A nanobody against a spirochete FHA domain-containing protein

The surface this nanobody covers is a patch of strands and neighboring loops on an FHA domain-containing protein from Spirochaetota. It mixes hydrophobic side chains with charged groups and exposed backbone. All structures and binding effects described here come from computation, and experiments would be needed to confirm them.

Target sequence: MSKEFKFPDNVFLEIAKGSGTGKKFPLTEKSMSIGRAQDCTVTIESEFISRRHAQIVFRCGHFTIIDLASRNKTKVNGHSHLEKNLKHLDIIAIGDTELVFNWPDQESYTREYLSPDEKNPH

Starting nanobody sequence: QVQLVESGGGLVQTGDSLRLSCAASGRTFSINIMGWFRQAPGKERELVAAINWNAGNTYYADFAKGRFTISRDNAKNMLYLRMSSLKPEDTAVYYCAARTFTIEGGKLILYDYWGQGTQVTVSS

Predicted structure:
């Protein structure tokens, strides 16, 4: 039986390096695109960022960043990933831009929505 | 949709080289990324290498850098993994994978396709 996961409040990305430093993007949808294209949920103006560079999806209680076959790759904490579950304060690097993933209540959320056994796999 | 068939696995000795192949068929025009994953007994499936299908830029796991080379032939819809300097810890089932991206109703939807895997066993 699958558990329903309520979409969390107060989750956002903040530009920490690059064009638009300090700008915050609330994560309010289950699927949000990141890229240079104007129709991306998180639009970042940079020639080093693909038109559709990455996507963040909420699934099974996690926010996952997914690389969309970008030219310059998507890094989390310095390492390139095709996809990666995000933790509060992870640094996402795309092109010349760094974004910080903010989910201050992540620990509380995870405790509420995961069984004790699922939080502590052996 | 997309079908993937791996080949080239087998039993080899430490230090040997081996080339894996993956043939893609079906709706291959929609493939954005292809890659190789592996799963050893008792471990989670892990990325080995991936390639942006059109642009050709590559991703490698740390253990693969310097030893493994991913390549593709777009015209033949073939993906390859050349593995050299093989070690017993490389023993695993190796899977070919493909990922497509489409926009449906204004949302970006991704689809993953997997082969059945090919066993690579590296003896001491």
């Amino acid at each position: 039986m699958s558990k329903e996961f309520k979409f969390p409040d107060n989750v956002f990305l903040e530009i920490a390096k690059g064009s638009g430093t300090g700008k915050k993007f609330p994560l309010t949808e289950k699927s949000m695109s990141i890229g240079r294209a104007q129709d991306c949920t998180v639009t970042i103006e940079s020639e080093f960022i693909s038109r559709r560079h990455a996507q963040i999806v909420f699934r099974c209680g996690h926010f996952t960043i997914i690389d969309l076959a970008s030219r310059n790759k998507t890094k989390v904490n310095g390492h390139s990933h095709l996809e990666k579950n995000l933790k509060h304060l992870d640094i996402i690097a795309i092109g010349d831009t760094e974004l910080v993933f903010n989910w201050p209540d992540q620990e509380s959320y995870t405790r509420e929505y995961l069984s004790p056994d699922e939080k502590n796999p052996h | 949709q997309v079908q993937l068939v791996e080949s080239g696995g087998g039993l080899v000795q430490t230090g040997d080289s081996l080339r894996l192949s993956c043939a893609a068929s079906g709706r291959t025009f929609s493939i954005n990324i292809m890659g190789w994953f592996r799963q050893a007994p008792g471990k989670e499936r892990e990325l080995v290498a991936a390639i942006n299908w059109n642009a050709g830029n590559t991703y490698y796991a740390d253990f693969a850098k310097g030893r493994f080379t991913i390549s593709r032939d777009n015209a033949k819809n073939m993906l390859y993994l050349r593995m050299s300097s093989l070690k017993p810890e490389d023993t695993a089932v190796y899977y070919c994978a493909a990922r497509t991206f489409t926009i449906e109703g204004g949302k970006l939807i991704l689809y993953d396709y997997w082969g059945q895997g090919t066993q690579v066993t590296v003896s001491s």

Numbering runs sequentially along each chain and follows no antibody scheme. At the start, the nanobody's CDR2 loop lies along the target from Asp67 to Lys73, its CDR3 loop meets the target's Gln55, Ile66, Leu68 and Glu83, and several nanobody side chains gather around the target's Leu82. Every substitution is in the nanobody, and each mutant is compared with the parent sequence, the best design up to that point.

F101G+L110F is a far poorer predicted binder than the starting sequence. In the parent's CDR3, Phe101 rests against the target's Leu68 and Leu110 against its Ile66, whereas the mutant cannot be placed reliably on the target. Removing one ring and adding another may disrupt this hydrophobic patch, but the pair does not show which substitution is responsible.

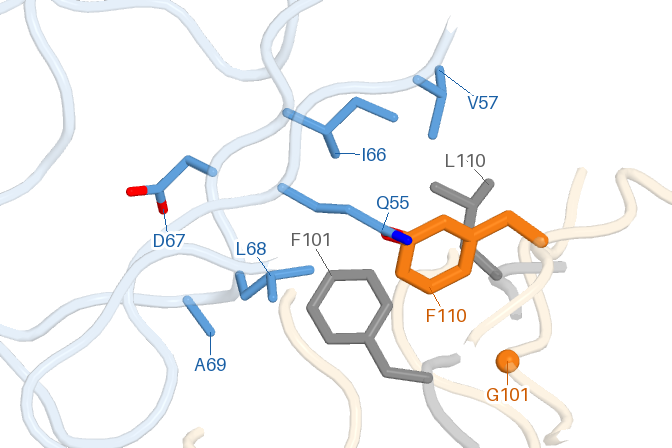
F101G+L110F near the target's Ile66 and Leu68, with old side chains in gray, new ones in orange and target residues in blue. Here and below, any dashes link polar atoms that lie close in one sampled model; the discussion ignores those that don't recur across predictions.

L110G alone is predicted to diminish binding sharply, and again no dependable bound structure emerges. Glycine removes the side chain that meets the target's Ile66. It also gives the backbone more freedom, so the cost may lie in a loosened CDR3 as well as in the missing contact.

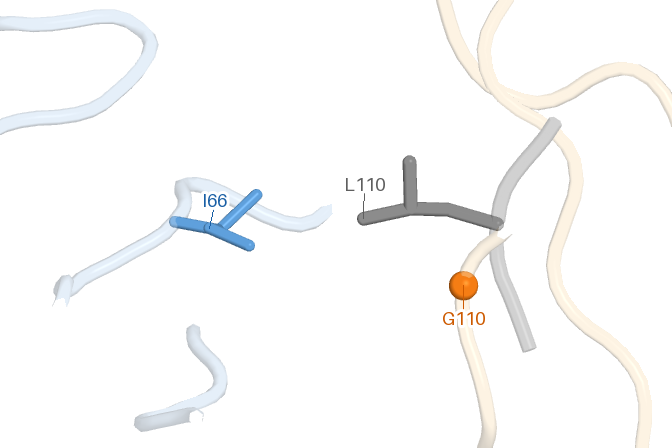
L110G beside the target's Ile66.

N32W+F101M scores far below the parent sequence. The nanobody's Asn32, in CDR1, only grazes the target's Ala69, while Phe101 covers the target's Leu68. The mutant's binding position is uncertain. Tryptophan may be too bulky, or flexible methionine a poor stand-in for a flat ring, and the two effects cannot be separated.

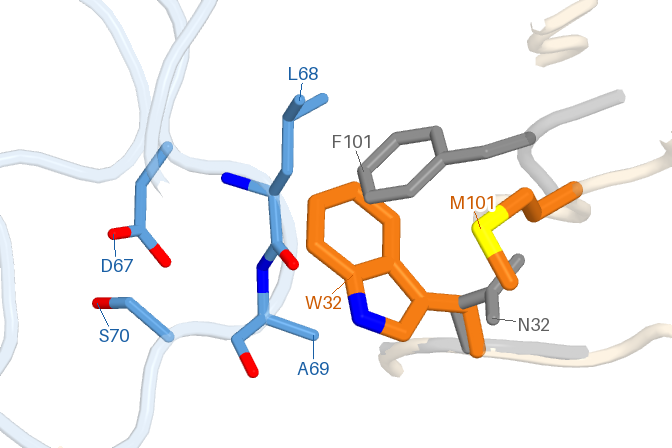
N32W+F101M, laid onto the parent's pose, near the target's Leu68 and Ala69.

Y59W is a better predicted binder and becomes the parent sequence. In CDR2, Tyr59 hydrogen-bonds to the target's Asp67 and lies against its Lys73, Ser80 and Leu82. Tryptophan gives up that bond and presses against Asp67, Lys73 and Leu82. Its broader ring probably suits the leucine and the hydrocarbon stem of the lysine well enough to outweigh the lost bond.

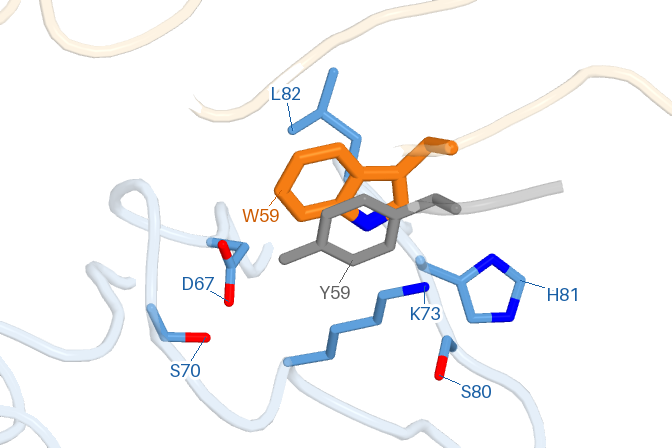
Y59W among the target's Asp67, Lys73, Ser80 and Leu82.

With L108I, predicted affinity is higher again, and the substitution is carried forward. Like leucine, isoleucine at this CDR3 position makes a backbone hydrogen bond to the target's Gln55 and touches its Leu68, but it also fits against the target's Arg52 and Gln55. Elsewhere, the nanobody's Asn57 gains a hydrogen bond to the backbone of the target's Arg71, while Leu110 loses a contact it had in the parent with the target's Leu68. Isoleucine branches closer to the backbone, and that shape may seat the loop better.

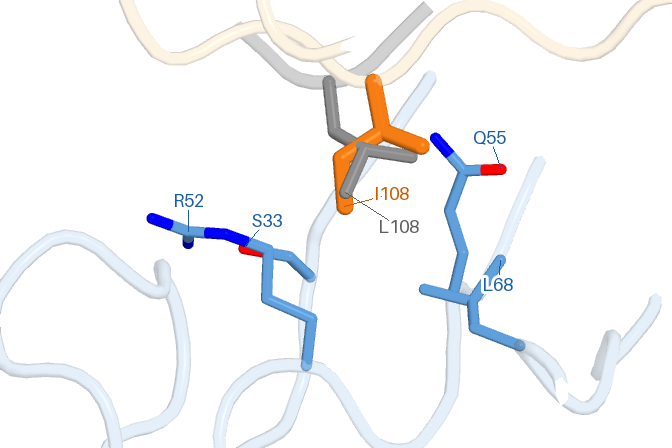
L108I next to the target's Arg52, Gln55 and Leu68.

L110V leaves predicted binding about the same, so the parent sequence stays. The shorter valine loses leucine's contact with the target's Ile66 and makes no consistent contact in its place. That contact therefore seems dispensable here, which suggests that the earlier glycine may have done its damage through the shape or flexibility of the loop.

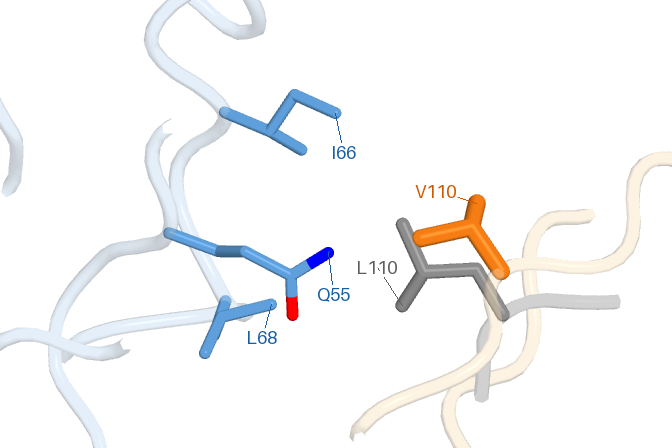
L110V near the target's Gln55, Ile66 and Leu68.

N52L is expected to hurt binding badly. The nanobody's Asn52, in CDR2, sits against the target's Ala69 and hydrogen-bonds to the backbone of Ala69 and Ser70. With leucine, the complex is no longer modelled with confidence. A plausible reason is that leucine pushes nonpolar bulk against backbone groups that it cannot hydrogen-bond to.

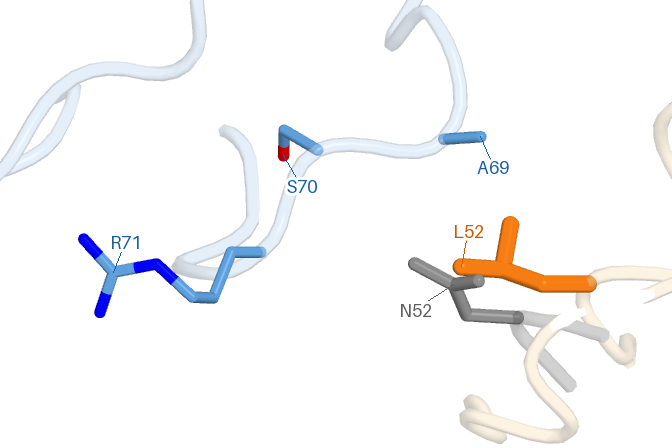
N52L facing the target's Ala69, Ser70 and Arg71.

N52S+A55N scores above the parent sequence and replaces it, with Y59W and L108I retained. The small Ser52 gives up asparagine's hydrogen bonds and only brushes the target's Ala69. Further along CDR2, where Ala55 has no lasting contact, Asn55 now bonds to the backbone of the target's Ser70. The job of binding this backbone appears to pass from one position to another, so asparagine at 52 is not essential. Neither substitution can be credited alone.

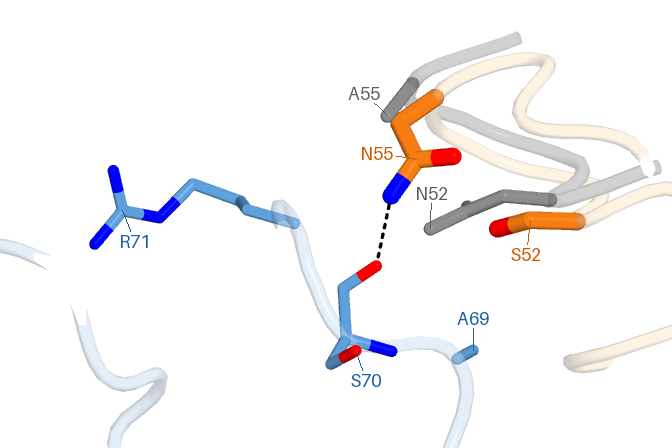
N52S+A55N along the target's Ala69, Ser70 and Arg71.

Predicted affinity is lower with N57T. In CDR2, Asn57 hydrogen-bonds to the backbone of the target's Ser70 and Arg71 and leans on its Lys73. Threonine keeps only the lysine contact, and the nanobody's Asn55 also loses its bond to Ser70. The threonine hydroxyl probably cannot reach as far as the asparagine amide, and the neighboring asparagine seems to feel the disturbance.

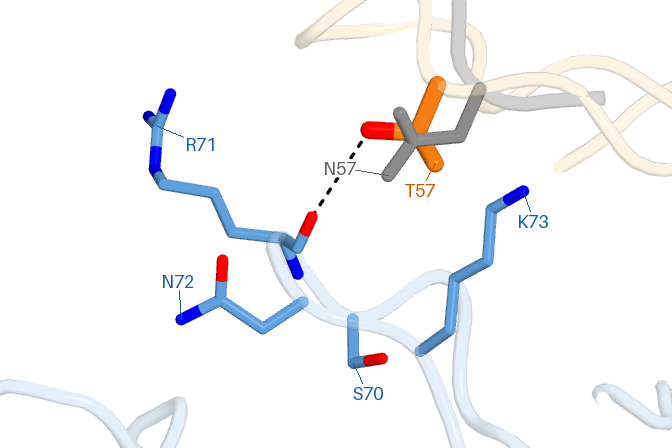
N57T beside the target's Ser70, Arg71 and Lys73.

F101Y makes no appreciable difference to predicted binding and is not kept. Both rings lie against the target's Leu68, and the added hydroxyl finds no hydrogen-bond partner on the target. The shared aromatic ring appears to supply what this contact needs.

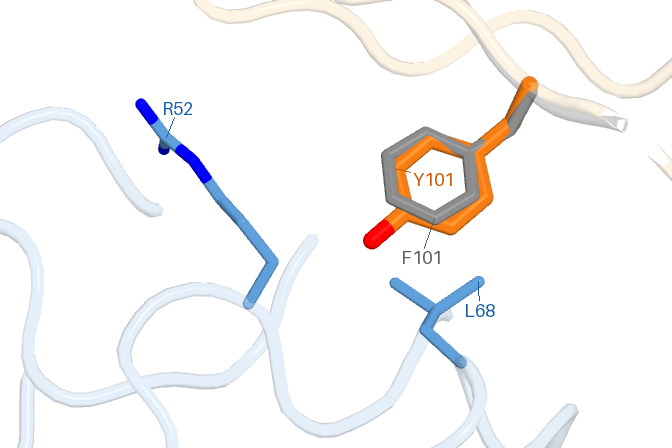
F101Y near the target's Arg52 and Leu68.

A50Q+S52G scores far below the parent sequence. In the parent's CDR2, Ala50 just reaches the target's Leu82 and Ser52 just reaches its Ala69, while the mutant has no trustworthy docking position. Such light contacts do not explain so large a loss. Glutamine may crowd the space by Leu82, or glycine may loosen the loop.

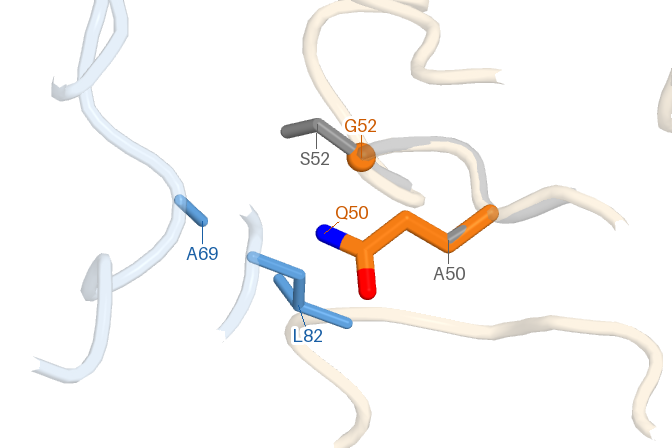
A50Q+S52G, laid onto the parent's pose, near the target's Ala69 and Leu82.

L110W is a poorer predicted binder. Tryptophan keeps leucine's contact with the target's Ile66 and adds a hydrogen bond to its Gln55, and the nanobody's Asn55 gains a bond to the backbone of the target's Ala69. These gains do not account for the decline. The large ring may strain CDR3 as it makes room.

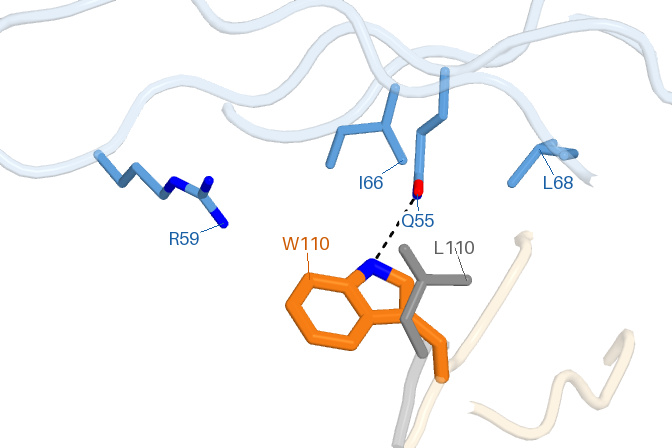
L110W next to the target's Gln55, Ile66 and Leu68.

N57S is predicted to diminish binding. Serine loses asparagine's hydrogen bonds to the backbone of the target's Ser70 and Arg71, and only skims those residues and Lys73. Together with the threonine result, this suggests that being polar is not enough at position 57, and that the length and geometry of the amide matter.

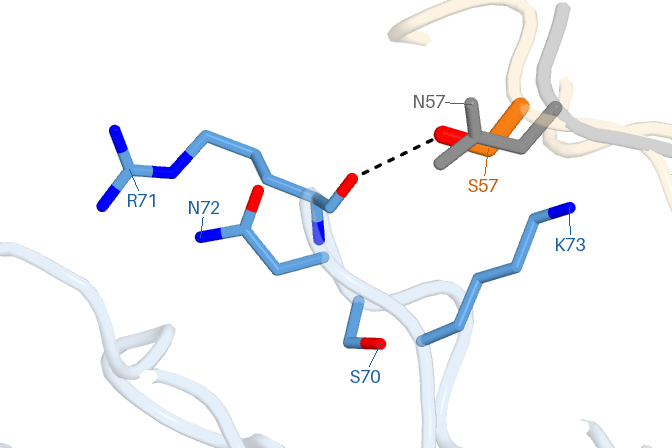
N57S by the target's Ser70, Arg71 and Lys73.

L110F, this time on its own, is expected to hurt binding. Where leucine meets only the target's Ile66, phenylalanine spreads across Gln55, Ile66 and Leu68. The nanobody's Asn55 gains a bond to the backbone of the target's Ala69, but its Ile108 loses contact with the target's Arg52. As with tryptophan, extra contacts bring no predicted benefit, perhaps because a bulky ring disturbs the fit of the surrounding loop.

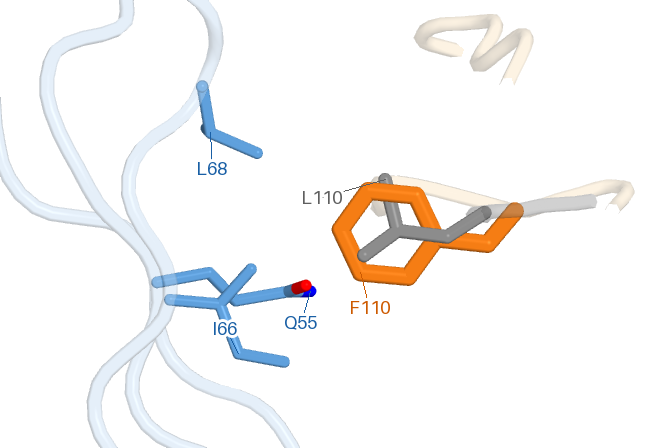
L110F among the target's Gln55, Ile66 and Leu68.

L110V, now in the parent sequence that carries N52S+A55N, again scores about level and is not adopted. Valine lets go of the target's Ile66 and makes only a glancing contact with its Gln55. In both backgrounds, a modest aliphatic side chain appears to be sufficient.

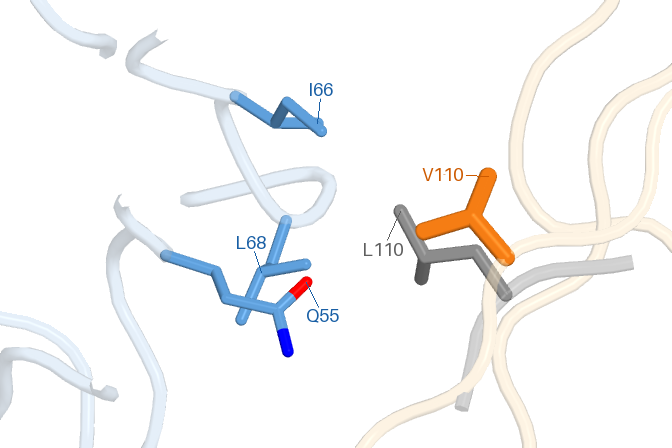
L110V beside the target's Gln55, Ile66 and Leu68.

The best design overall is N52S+A55N+Y59W+L108I, a far better predicted binder than the starting sequence, with a confidently modelled interface.

Final nanobody sequence: QVQLVESGGGLVQTGDSLRLSCAASGRTFSINIMGWFRQAPGKERELVAAISWNNGNTWYADFAKGRFTISRDNAKNMLYLRMSSLKPEDTAVYYCAARTFTIEGGKIILYDYWGQGTQVTVSS

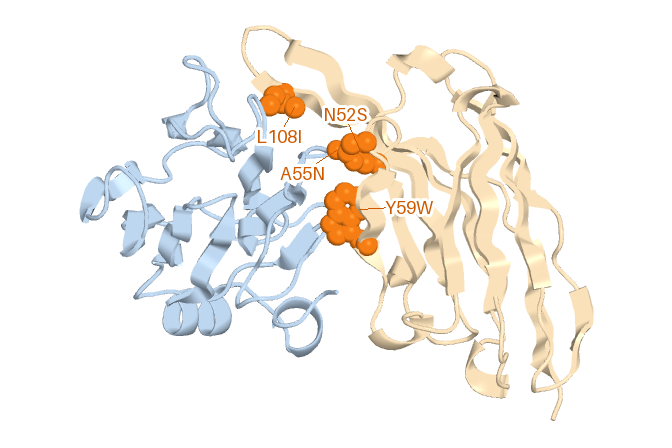
The whole final complex, with the target in pale blue, the nanobody in pale orange and the side chains that differ from the start as orange spheres.

Against this target, the predictions favor a CDR2 that offers amides to the exposed backbone of the target's Ser70 and Arg71. Asn57 has the clearest support, and Asn55 with Ser52 is favored as a pair. Beside them, position 59 does best with a broad tryptophan ring, which in the final model spans the target's Asp67, Lys73, Ser80, His81 and Leu82. In CDR3, the predictions favor isoleucine at 108 against the target's Arg52, Gln55 and Leu68, accept phenylalanine or tyrosine at 101 over Leu68, and prefer leucine or valine at 110 near Ile66.

Other contacts support the final model but go untested. The nanobody's Arg99 and Lys107 form salt bridges with the target's Glu83 and Glu29, respectively, and its Thr58 backbone bonds to the target's Lys73. Its Ile33 meets the target's Ala69 and Leu82, its Ile103 meets Arg52, and its framework Glu44 meets His122.

The predictions argue against leucine at nanobody position 52, short hydroxyl side chains at 57, and glycine or aromatic rings at 110. They also disfavor F101G+L110F, N32W+F101M and A50Q+S52G, although only as pairs. Overall, they favor amides that reach the target's backbone and hydrophobic side chains sized to their sites, even where a bulkier residue would touch more of the target.